Engineer: The target is a RelE/ParE family toxin from a Campylobacterota toxin-antitoxin system.

Target sequence: MKIIKNISFDDNLLSILKYISKDSISRAKNFKNQLDKKIKNIPNMPFKARQSIHFNDIFVRDLIFKGYTIPYLIDEDLDVIVILDIFKWQTR

Starting minibinder: QESEQEKRRRRNLANFFIVHRIARSLLAEIKASGDYGAFKSSSEVFDYLLREFSKEMGVSESEALESESVVSDLKEAASALMRVFRRLRQ

This is the structural model for those sequences.
Amino acid sequence: MKIIKNISFDDNLLSILKYISKDSISRAKNFKNQLDKKIKNIPNMPFKARQSIHFNDIFVRDLIFKGYTIPYLIDEDLDVIVILDIFKWQTR
Amino acid sequence: QESEQEKRRRRNLANFFIVHRIARSLLAEIKASGDYGAFKSSSEVFDYLLREFSKEMGVSESEALESESVVSDLKEAASALMRVFRRLRQ
Repeated sequence: MKIIKNISFDDNLLSILKYISKDSISRAKNFKNQLDKKIKNIPNMPFKARQSIHFNDIFVRDLIFKGYTIPYLIDEDLDVIVILDIFKWQTR
Repeated sequence: QESEQEKRRRRNLANFFIVHRIARSLLAEIKASGDYGAFKSSSEVFDYLLREFSKEMGVSESEALESESVVSDLKEAASALMRVFRRLRQ
């Protein structure tokens, strides 16, 4: 399956990395590297993560990473996994 | 300012799901007809998806093309569809 990163994910990740970088550039680089590894692993077991509570769709799953939520869409017919977003889990 | 950025991100995601649904509908139509050669290129699929998106949203094609997010969604959907069509033709 091909992994596609939605613009919302790219934009939010950039904001998160900028925030971490103010504290430590090394921590920001490590955060991104570890996240990239988790994302690359999704196709091995796409439904392993829980169904997203944010989209009410069984094909949207929530990857949890260091307190962040990364919803992604699985479409087996189109043979894609779309990384939709990244945000901090909060009751807003 | 941050609230406007969040609204834009939510709007972009809503548009993504609209594009995605249109793409799935085309795939279902092509599977039902068996006409996997109906489109010769991703560009032709893009044009189809753009037209359908414009009709559903009630916006012109030129207006839809002003959104980098929508253009990106249409390009990725068209590429995915064309990849699947080519595989199913074999």

Analyst: All structures and outcomes here are computed, not measured, and may not reflect real binding.

Engineer: The first mutant changes the binder's Glu6 to Lys, Arg24 to Ala and Leu81 to Val. In helix 1, Glu6 has no steady contact and Arg24 forms salt bridges with target Asp75 and Asp77. In helix 4, Leu81 rests on target Leu78. Does this outperform the start?

Analyst: No, it is predicted to do far worse, with no reliable placement on the target. Losing the salt bridges and shortening a hydrophobic contact may both contribute.

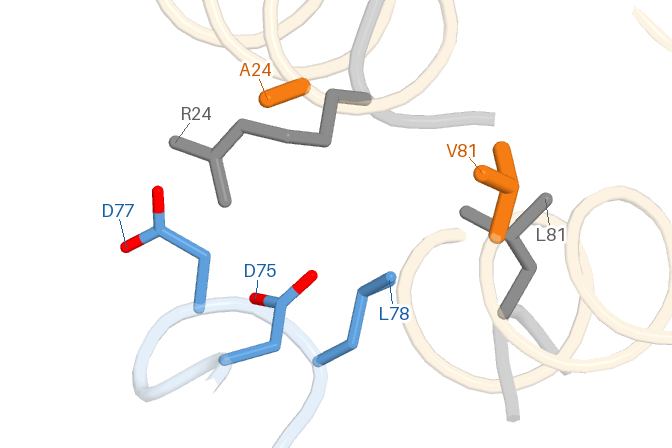
Arg24 to Ala and Leu81 to Val, with old side chains gray, new ones orange, and target Asp75, Asp77 and Leu78 blue. Throughout, dashed lines are the polar contacts of just the one model drawn; a bond that most other predictions lack is treated as absent in the text.

Engineer: Take Leu13 to Met, Leu27 to Pro and Asp73 to Asn. Leu13 touches target Ser8 and Leu84, Leu27 touches target Asp77 and Leu78, and Asp73 hydrogen-bonds to target Asn6. Is this a stronger partner?

Analyst: No, a far weaker one is predicted, with no clear binding mode. Proline probably disrupts helix 1, though its effect is not isolated.

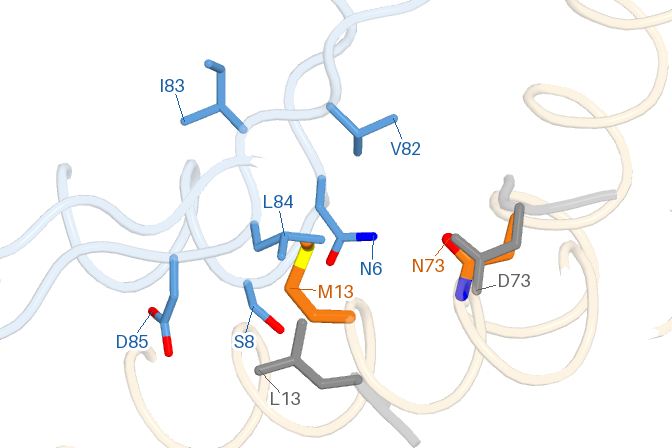
Leu13 to Met and Asp73 to Asn, overlaid on the incumbent's pose near target Asn6, Ser8 and Leu84.

Engineer: Are Arg24 to Pro, Glu76 to Asn and Leu81 to Gly expected to increase affinity? The old residues meet target Asp75 and Asp77, Ile4, and Leu78, respectively.

Analyst: No, a large decrease is expected, and no convincing complex forms. Proline and glycine remove contacting side chains and may destabilize both helices.

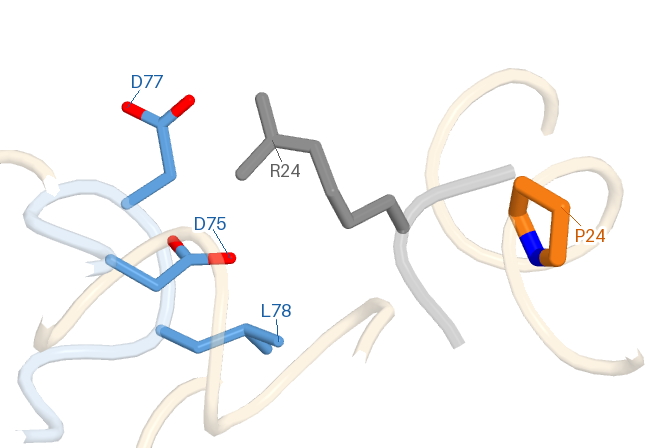
Arg24 to Pro, overlaid on the incumbent's pose near target Asp75, Asp77 and Leu78.

Engineer: Next are Glu6 to Tyr, Leu13 to Arg and Ser72 to Leu. Leu13 lies against target Ser8 and Leu84, and Ser72 against target Ile7. Does this beat the incumbent?

Analyst: No, it is predicted to underperform badly, and its placement is uncertain. A charge beside the target's hydrophobic Leu84 is one plausible cause.

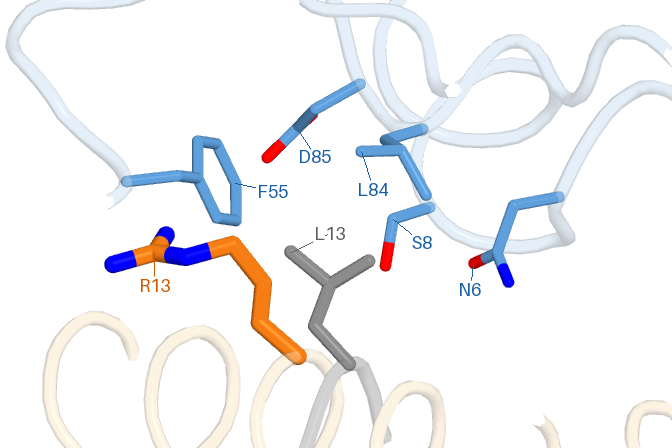
Leu13 to Arg near target Ser8, Phe55 and Leu84.

Engineer: Do Glu6 to Asp, Arg24 to Ile and Arg87 to Lys make a stronger partner? Arg24 pairs with target Asp75 and Asp77, and Arg87 with target Asp79.

Analyst: No, a much weaker one is predicted. Asp6 makes no steady contact and Lys87 keeps the salt bridge, but Ile24 only leans on target Leu78. Leaving two aspartates without their arginine is the likeliest cost.

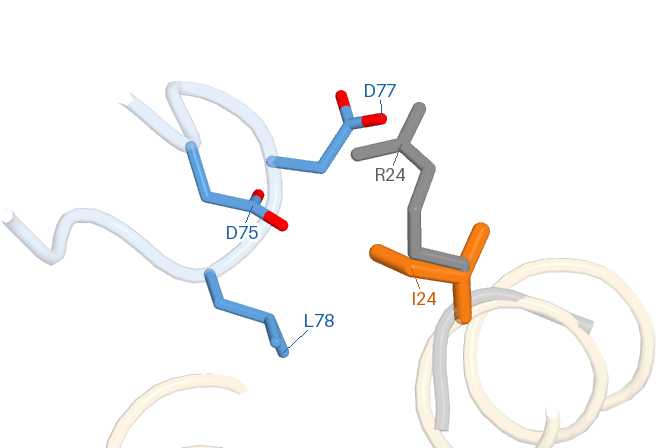
Arg24 to Ile near target Asp75, Asp77 and Leu78.

Engineer: Should Leu13 to Thr, Lys31 to His and Glu76 to Ile raise affinity? Leu13 touches target Ser8 and Leu84, Lys31 pairs with target Asp77, and Glu76 touches target Ile4.

Analyst: No, little change is expected, so the start remains the incumbent. Thr13 shifts to target Phe55, His31 loses the salt bridge, and Ile76 still meets target Ile4. These positions seem tolerant, though new contacts from binder Arg9 to target Asp85 and Phe87 may offset losses.

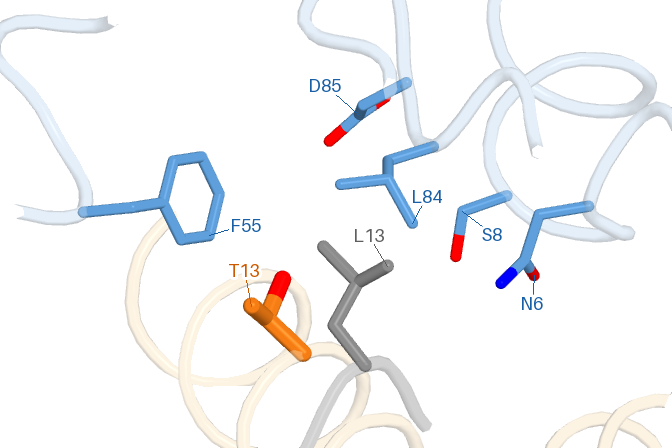
Leu13 to Thr near target Ser8, Phe55 and Leu84.

Engineer: Consider Arg9 to Thr, Phe16 to Ile and Ser72 to Arg. Arg9 hydrogen-bonds to target Asn12, Phe16 covers target Leu73, Val82 and Leu84, and Ser72 touches target Ile7. Does this outperform the incumbent?

Analyst: Yes, by a large predicted margin, and all three substitutions carry forward. Arg72 keeps the contact with target Ile7, hydrogen-bonds to the backbone of target Lys5 and forms a salt bridge with target Asp10. Thr9 touches target Ser8, while Ile16 leaves the hydrophobic patch for target Asn6. Arginine's reach and charge plausibly help, but the credit cannot be separated.

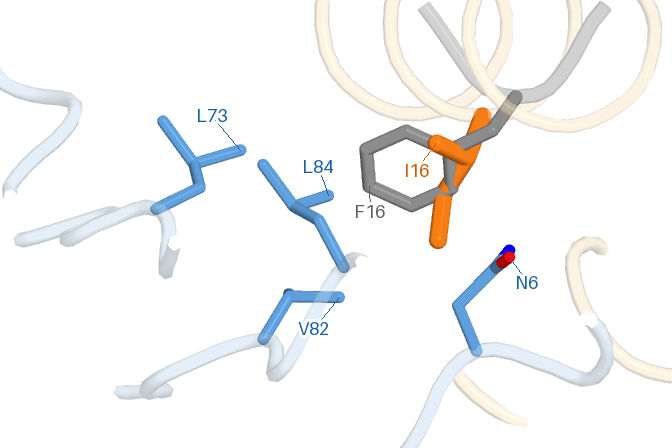
Phe16 to Ile near target Asn6, Leu73, Val82 and Leu84.

Engineer: Now Ile16 to Phe, Ala38 to Lys and Glu76 to Asp. Ile16 touches target Asn6, Ala38 sits in a loop without steady contact, and Glu76 touches target Ile4. Is this a stronger partner?

Analyst: Yes, a stronger one is predicted, and it becomes the incumbent. Phe16 again covers target Leu73, Val82 and Leu84, while binder His20 regains target Leu73 and binder Arg24 regains target Asp77. Positions 38 and 76 keep their roles. The broad ring probably suits this hydrophobic patch better than isoleucine, though it did not change alone.

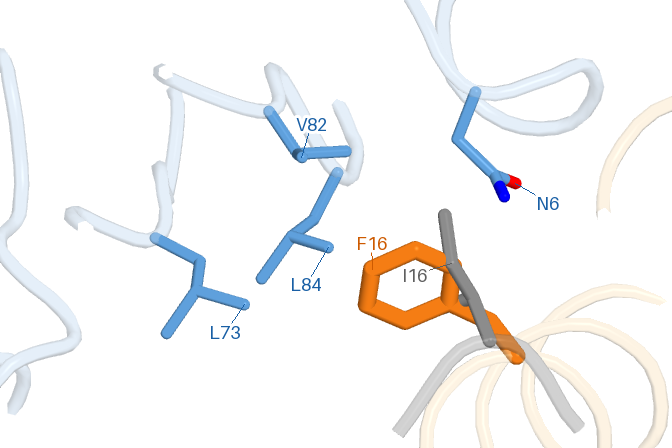
Ile16 to Phe near target Asn6, Leu73, Val82 and Leu84.

Engineer: Are the binder substitutions Thr9 to Asn, Asn12 to Thr and Arg72 to Val expected to increase affinity? Thr9 hydrogen-bonds to target Asn12, the binder's own Asn12 grazes target Ile7 and Ser8, and Arg72 engages target Lys5, Ile7 and Asp10.

Analyst: No, a large decrease is expected. Asn9 and Thr12 make only glancing contact, and Val72 retains just target Ile7. This supports a role for Arg72's polar bonds, although hydrogen bonds from binder positions 9 and 73 also disappear.

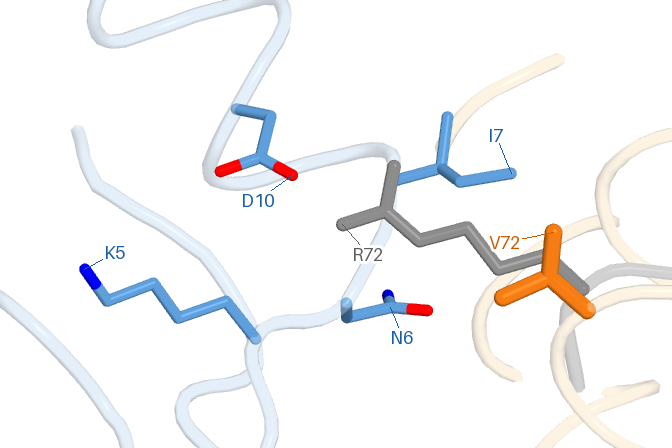
Arg72 to Val near target Lys5, Ile7 and Asp10.

Engineer: Take Phe16 to Asp, Arg83 to Phe and Arg87 to Lys. Phe16 covers the hydrophobic patch, Arg83 meets target Lys2 and the backbone of target Asp79, and Arg87 pairs with that aspartate. Does this beat the incumbent?

Analyst: No, it is predicted to fall far short, without a dependable bound arrangement. Burying aspartate against hydrophobic side chains is probably costly, and phenylalanine cannot replace Arg83's hydrogen bond.

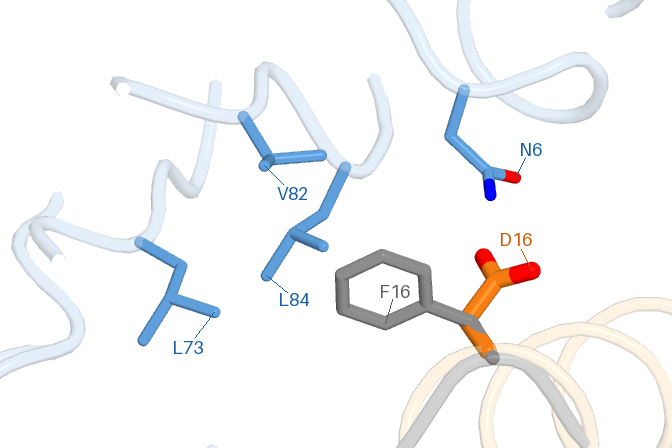
Phe16 to Asp, overlaid on the incumbent's pose near target Leu73, Val82 and Leu84.

Engineer: Do Val59 to Lys, Ser79 to Phe and Ala80 to Leu give a stronger partner? Val59, in a loop, and Ser79 lack steady contacts, while Ala80 brushes target Leu78 and Val80.

Analyst: No, an equivalent one is predicted, so the incumbent stays. Lys59 remains free, Phe79 grazes target Lys2, and Leu80 nestles against target Lys2, Ile4 and Val80. The contacts do not explain why this extra packing brings no gain.

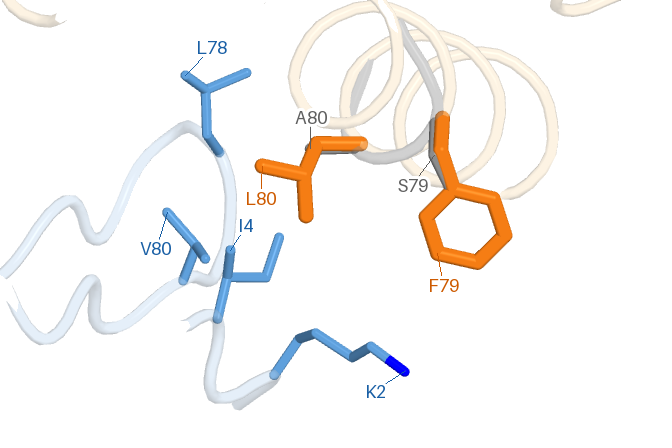
Ala80 to Leu and Ser79 to Phe near target Lys2, Ile4, Leu78 and Val80.

Engineer: Should Leu13 to Ile, Leu27 to Gln and Ala80 to Gly raise affinity? Leu13 now touches target Phe55 and Leu84, Leu27 touches target Asp77 and Leu78, and Ala80 makes only light contact.

Analyst: No, a decrease is expected. Ile13 keeps both partners and adds target Asp85, Gln27 retains only target Leu78, and Gly80 loses contact. Reduced packing or a glycine-loosened helix 4 could be responsible.

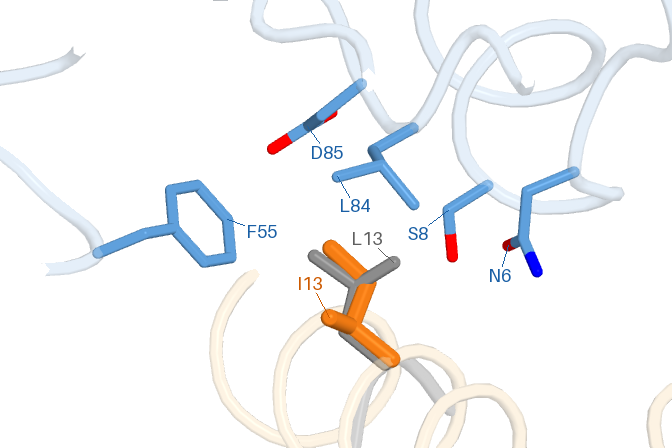
Leu13 to Ile near target Phe55, Leu84 and Asp85.

Engineer: Next are Leu13 to Tyr, Phe17 to Met and Arg87 to Glu. Leu13 and Phe17 share target Phe55 and Leu84, and Arg87 pairs with target Asp79. Does this outperform the incumbent?

Analyst: No, it is predicted to do far worse. Tyr13 keeps both contacts, but Met17 merely skims target Asp57, and Glu87 puts negative charge beside target Asp79. Repulsion and lost aromatic packing are both plausible causes.

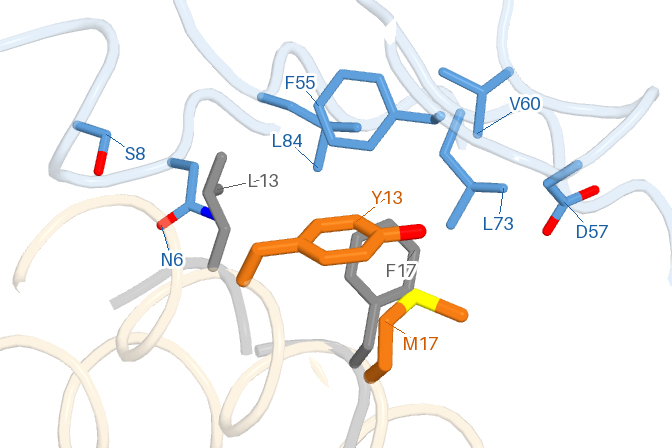
Leu13 to Tyr and Phe17 to Met near target Phe55, Asp57 and Leu84.

Engineer: Do Phe17 to Leu, Arg24 to Met and Leu27 to Asp make a stronger partner? Phe17 meets target Phe55 and Leu84, while the other two span target Asp75, Asp77 and Leu78.

Analyst: No, a far weaker one is predicted, with no settled position on the target. Removing a positive charge and adding a negative one probably suits this acidic stretch poorly.

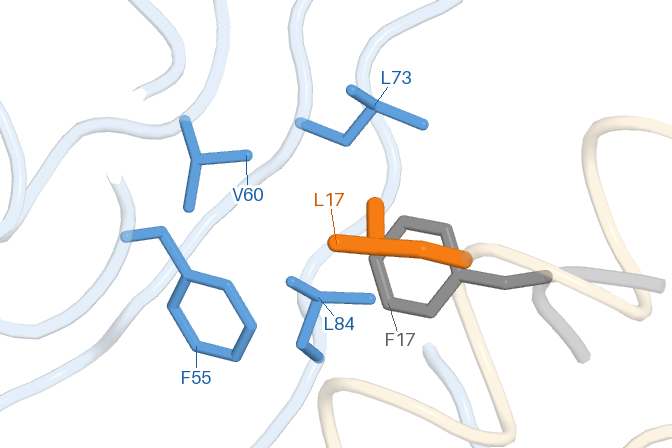
Phe17 to Leu near target Phe55, Val60, Leu73 and Leu84.

Engineer: Are Met57 to Glu, Asp73 to Ser and Ser79 to Glu expected to increase affinity? Asp73 hydrogen-bonds to target Asn6, while Met57, in helix 2, and Ser79 have no steady partners.

Analyst: No, essentially no change is expected, and the incumbent stays. Neither glutamate engages, and Ser73 only brushes target Asn6. That bond seems dispensable, although new contacts from binder Asn12 to target Ile7 and Ser8 may compensate.

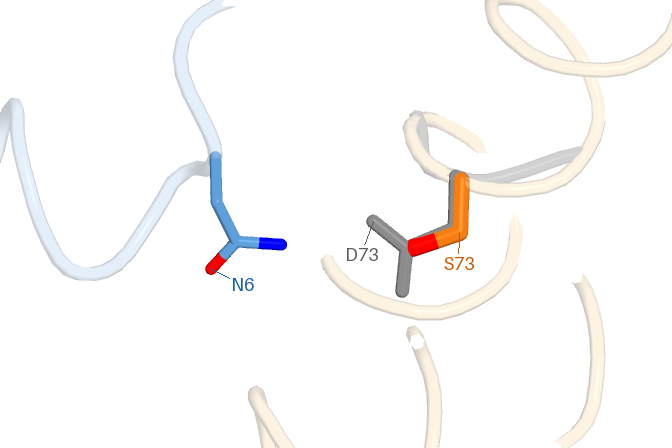
Asp73 to Ser near target Asn6.

Engineer: Consider Gln5 to Asp, Leu27 to Pro and Glu68 to Tyr. Gln5 hydrogen-bonds to target Asn12, Leu27 touches target Asp77 and Leu78, and Glu68 touches target Ile7. Does this beat the incumbent?

Analyst: No, it is predicted to underperform greatly, with no trustworthy placement. Proline lacks the backbone hydrogen a helix needs and is again a suspect, though the other substitutions may contribute.

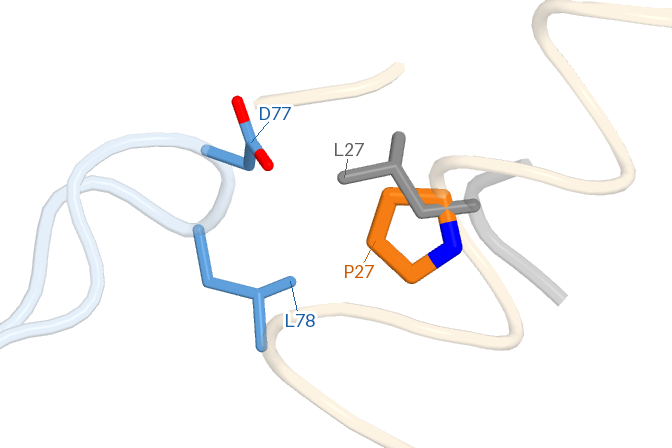
Leu27 to Pro, overlaid on the incumbent's pose near target Asp77 and Leu78.

Engineer: Which design is best overall?

Analyst: The one carrying Arg9 to Thr, Ala38 to Lys, Ser72 to Arg and Glu76 to Asp, with Phe16 restored. It is predicted to bind far better than the start, with a confidently modelled interface.

Its sequence: QESEQEKRTRRNLANFFIVHRIARSLLAEIKASGDYGKFKSSSEVFDYLLREFSKEMGVSESEALESESVVRDLKDAASALMRVFRRLRQ

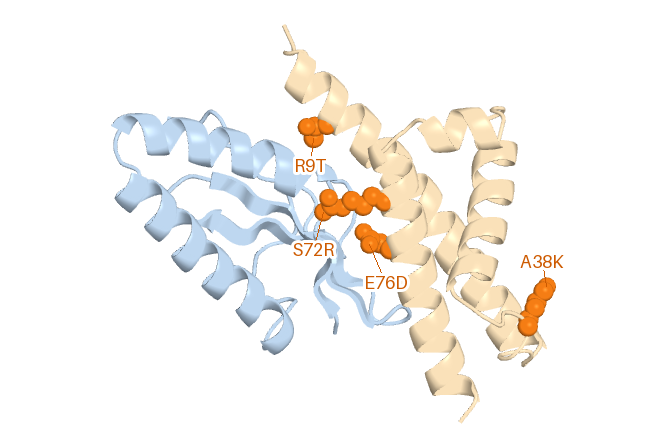
The final complex, with the target pale blue, the binder pale orange and side chains that differ from the start as orange spheres.

Engineer: What does this target want from a binder?

Analyst: Because the substitutions come in groups, individual roles are inferred. On binder helix 1, the predictions favor aromatic Phe16 over target Leu73, Val82 and Leu84, with Leu13 and Phe17 against target Phe55 and Leu84. Binder Leu27, Leu81 and Val84 supply hydrophobic packing around target Leu78.

They also favor long, positive side chains facing the target's aspartates: binder Arg24 at target Asp75 and Asp77, binder Arg72 at target Asp10, and binder Arg83 and Arg87 around target Asp79. Binder positions 31, 73, 76 and 79 appear more forgiving. The predictions argue against proline or glycine in the contacting helices, charges on the hydrophobic patch, and acidic side chains facing those aspartates.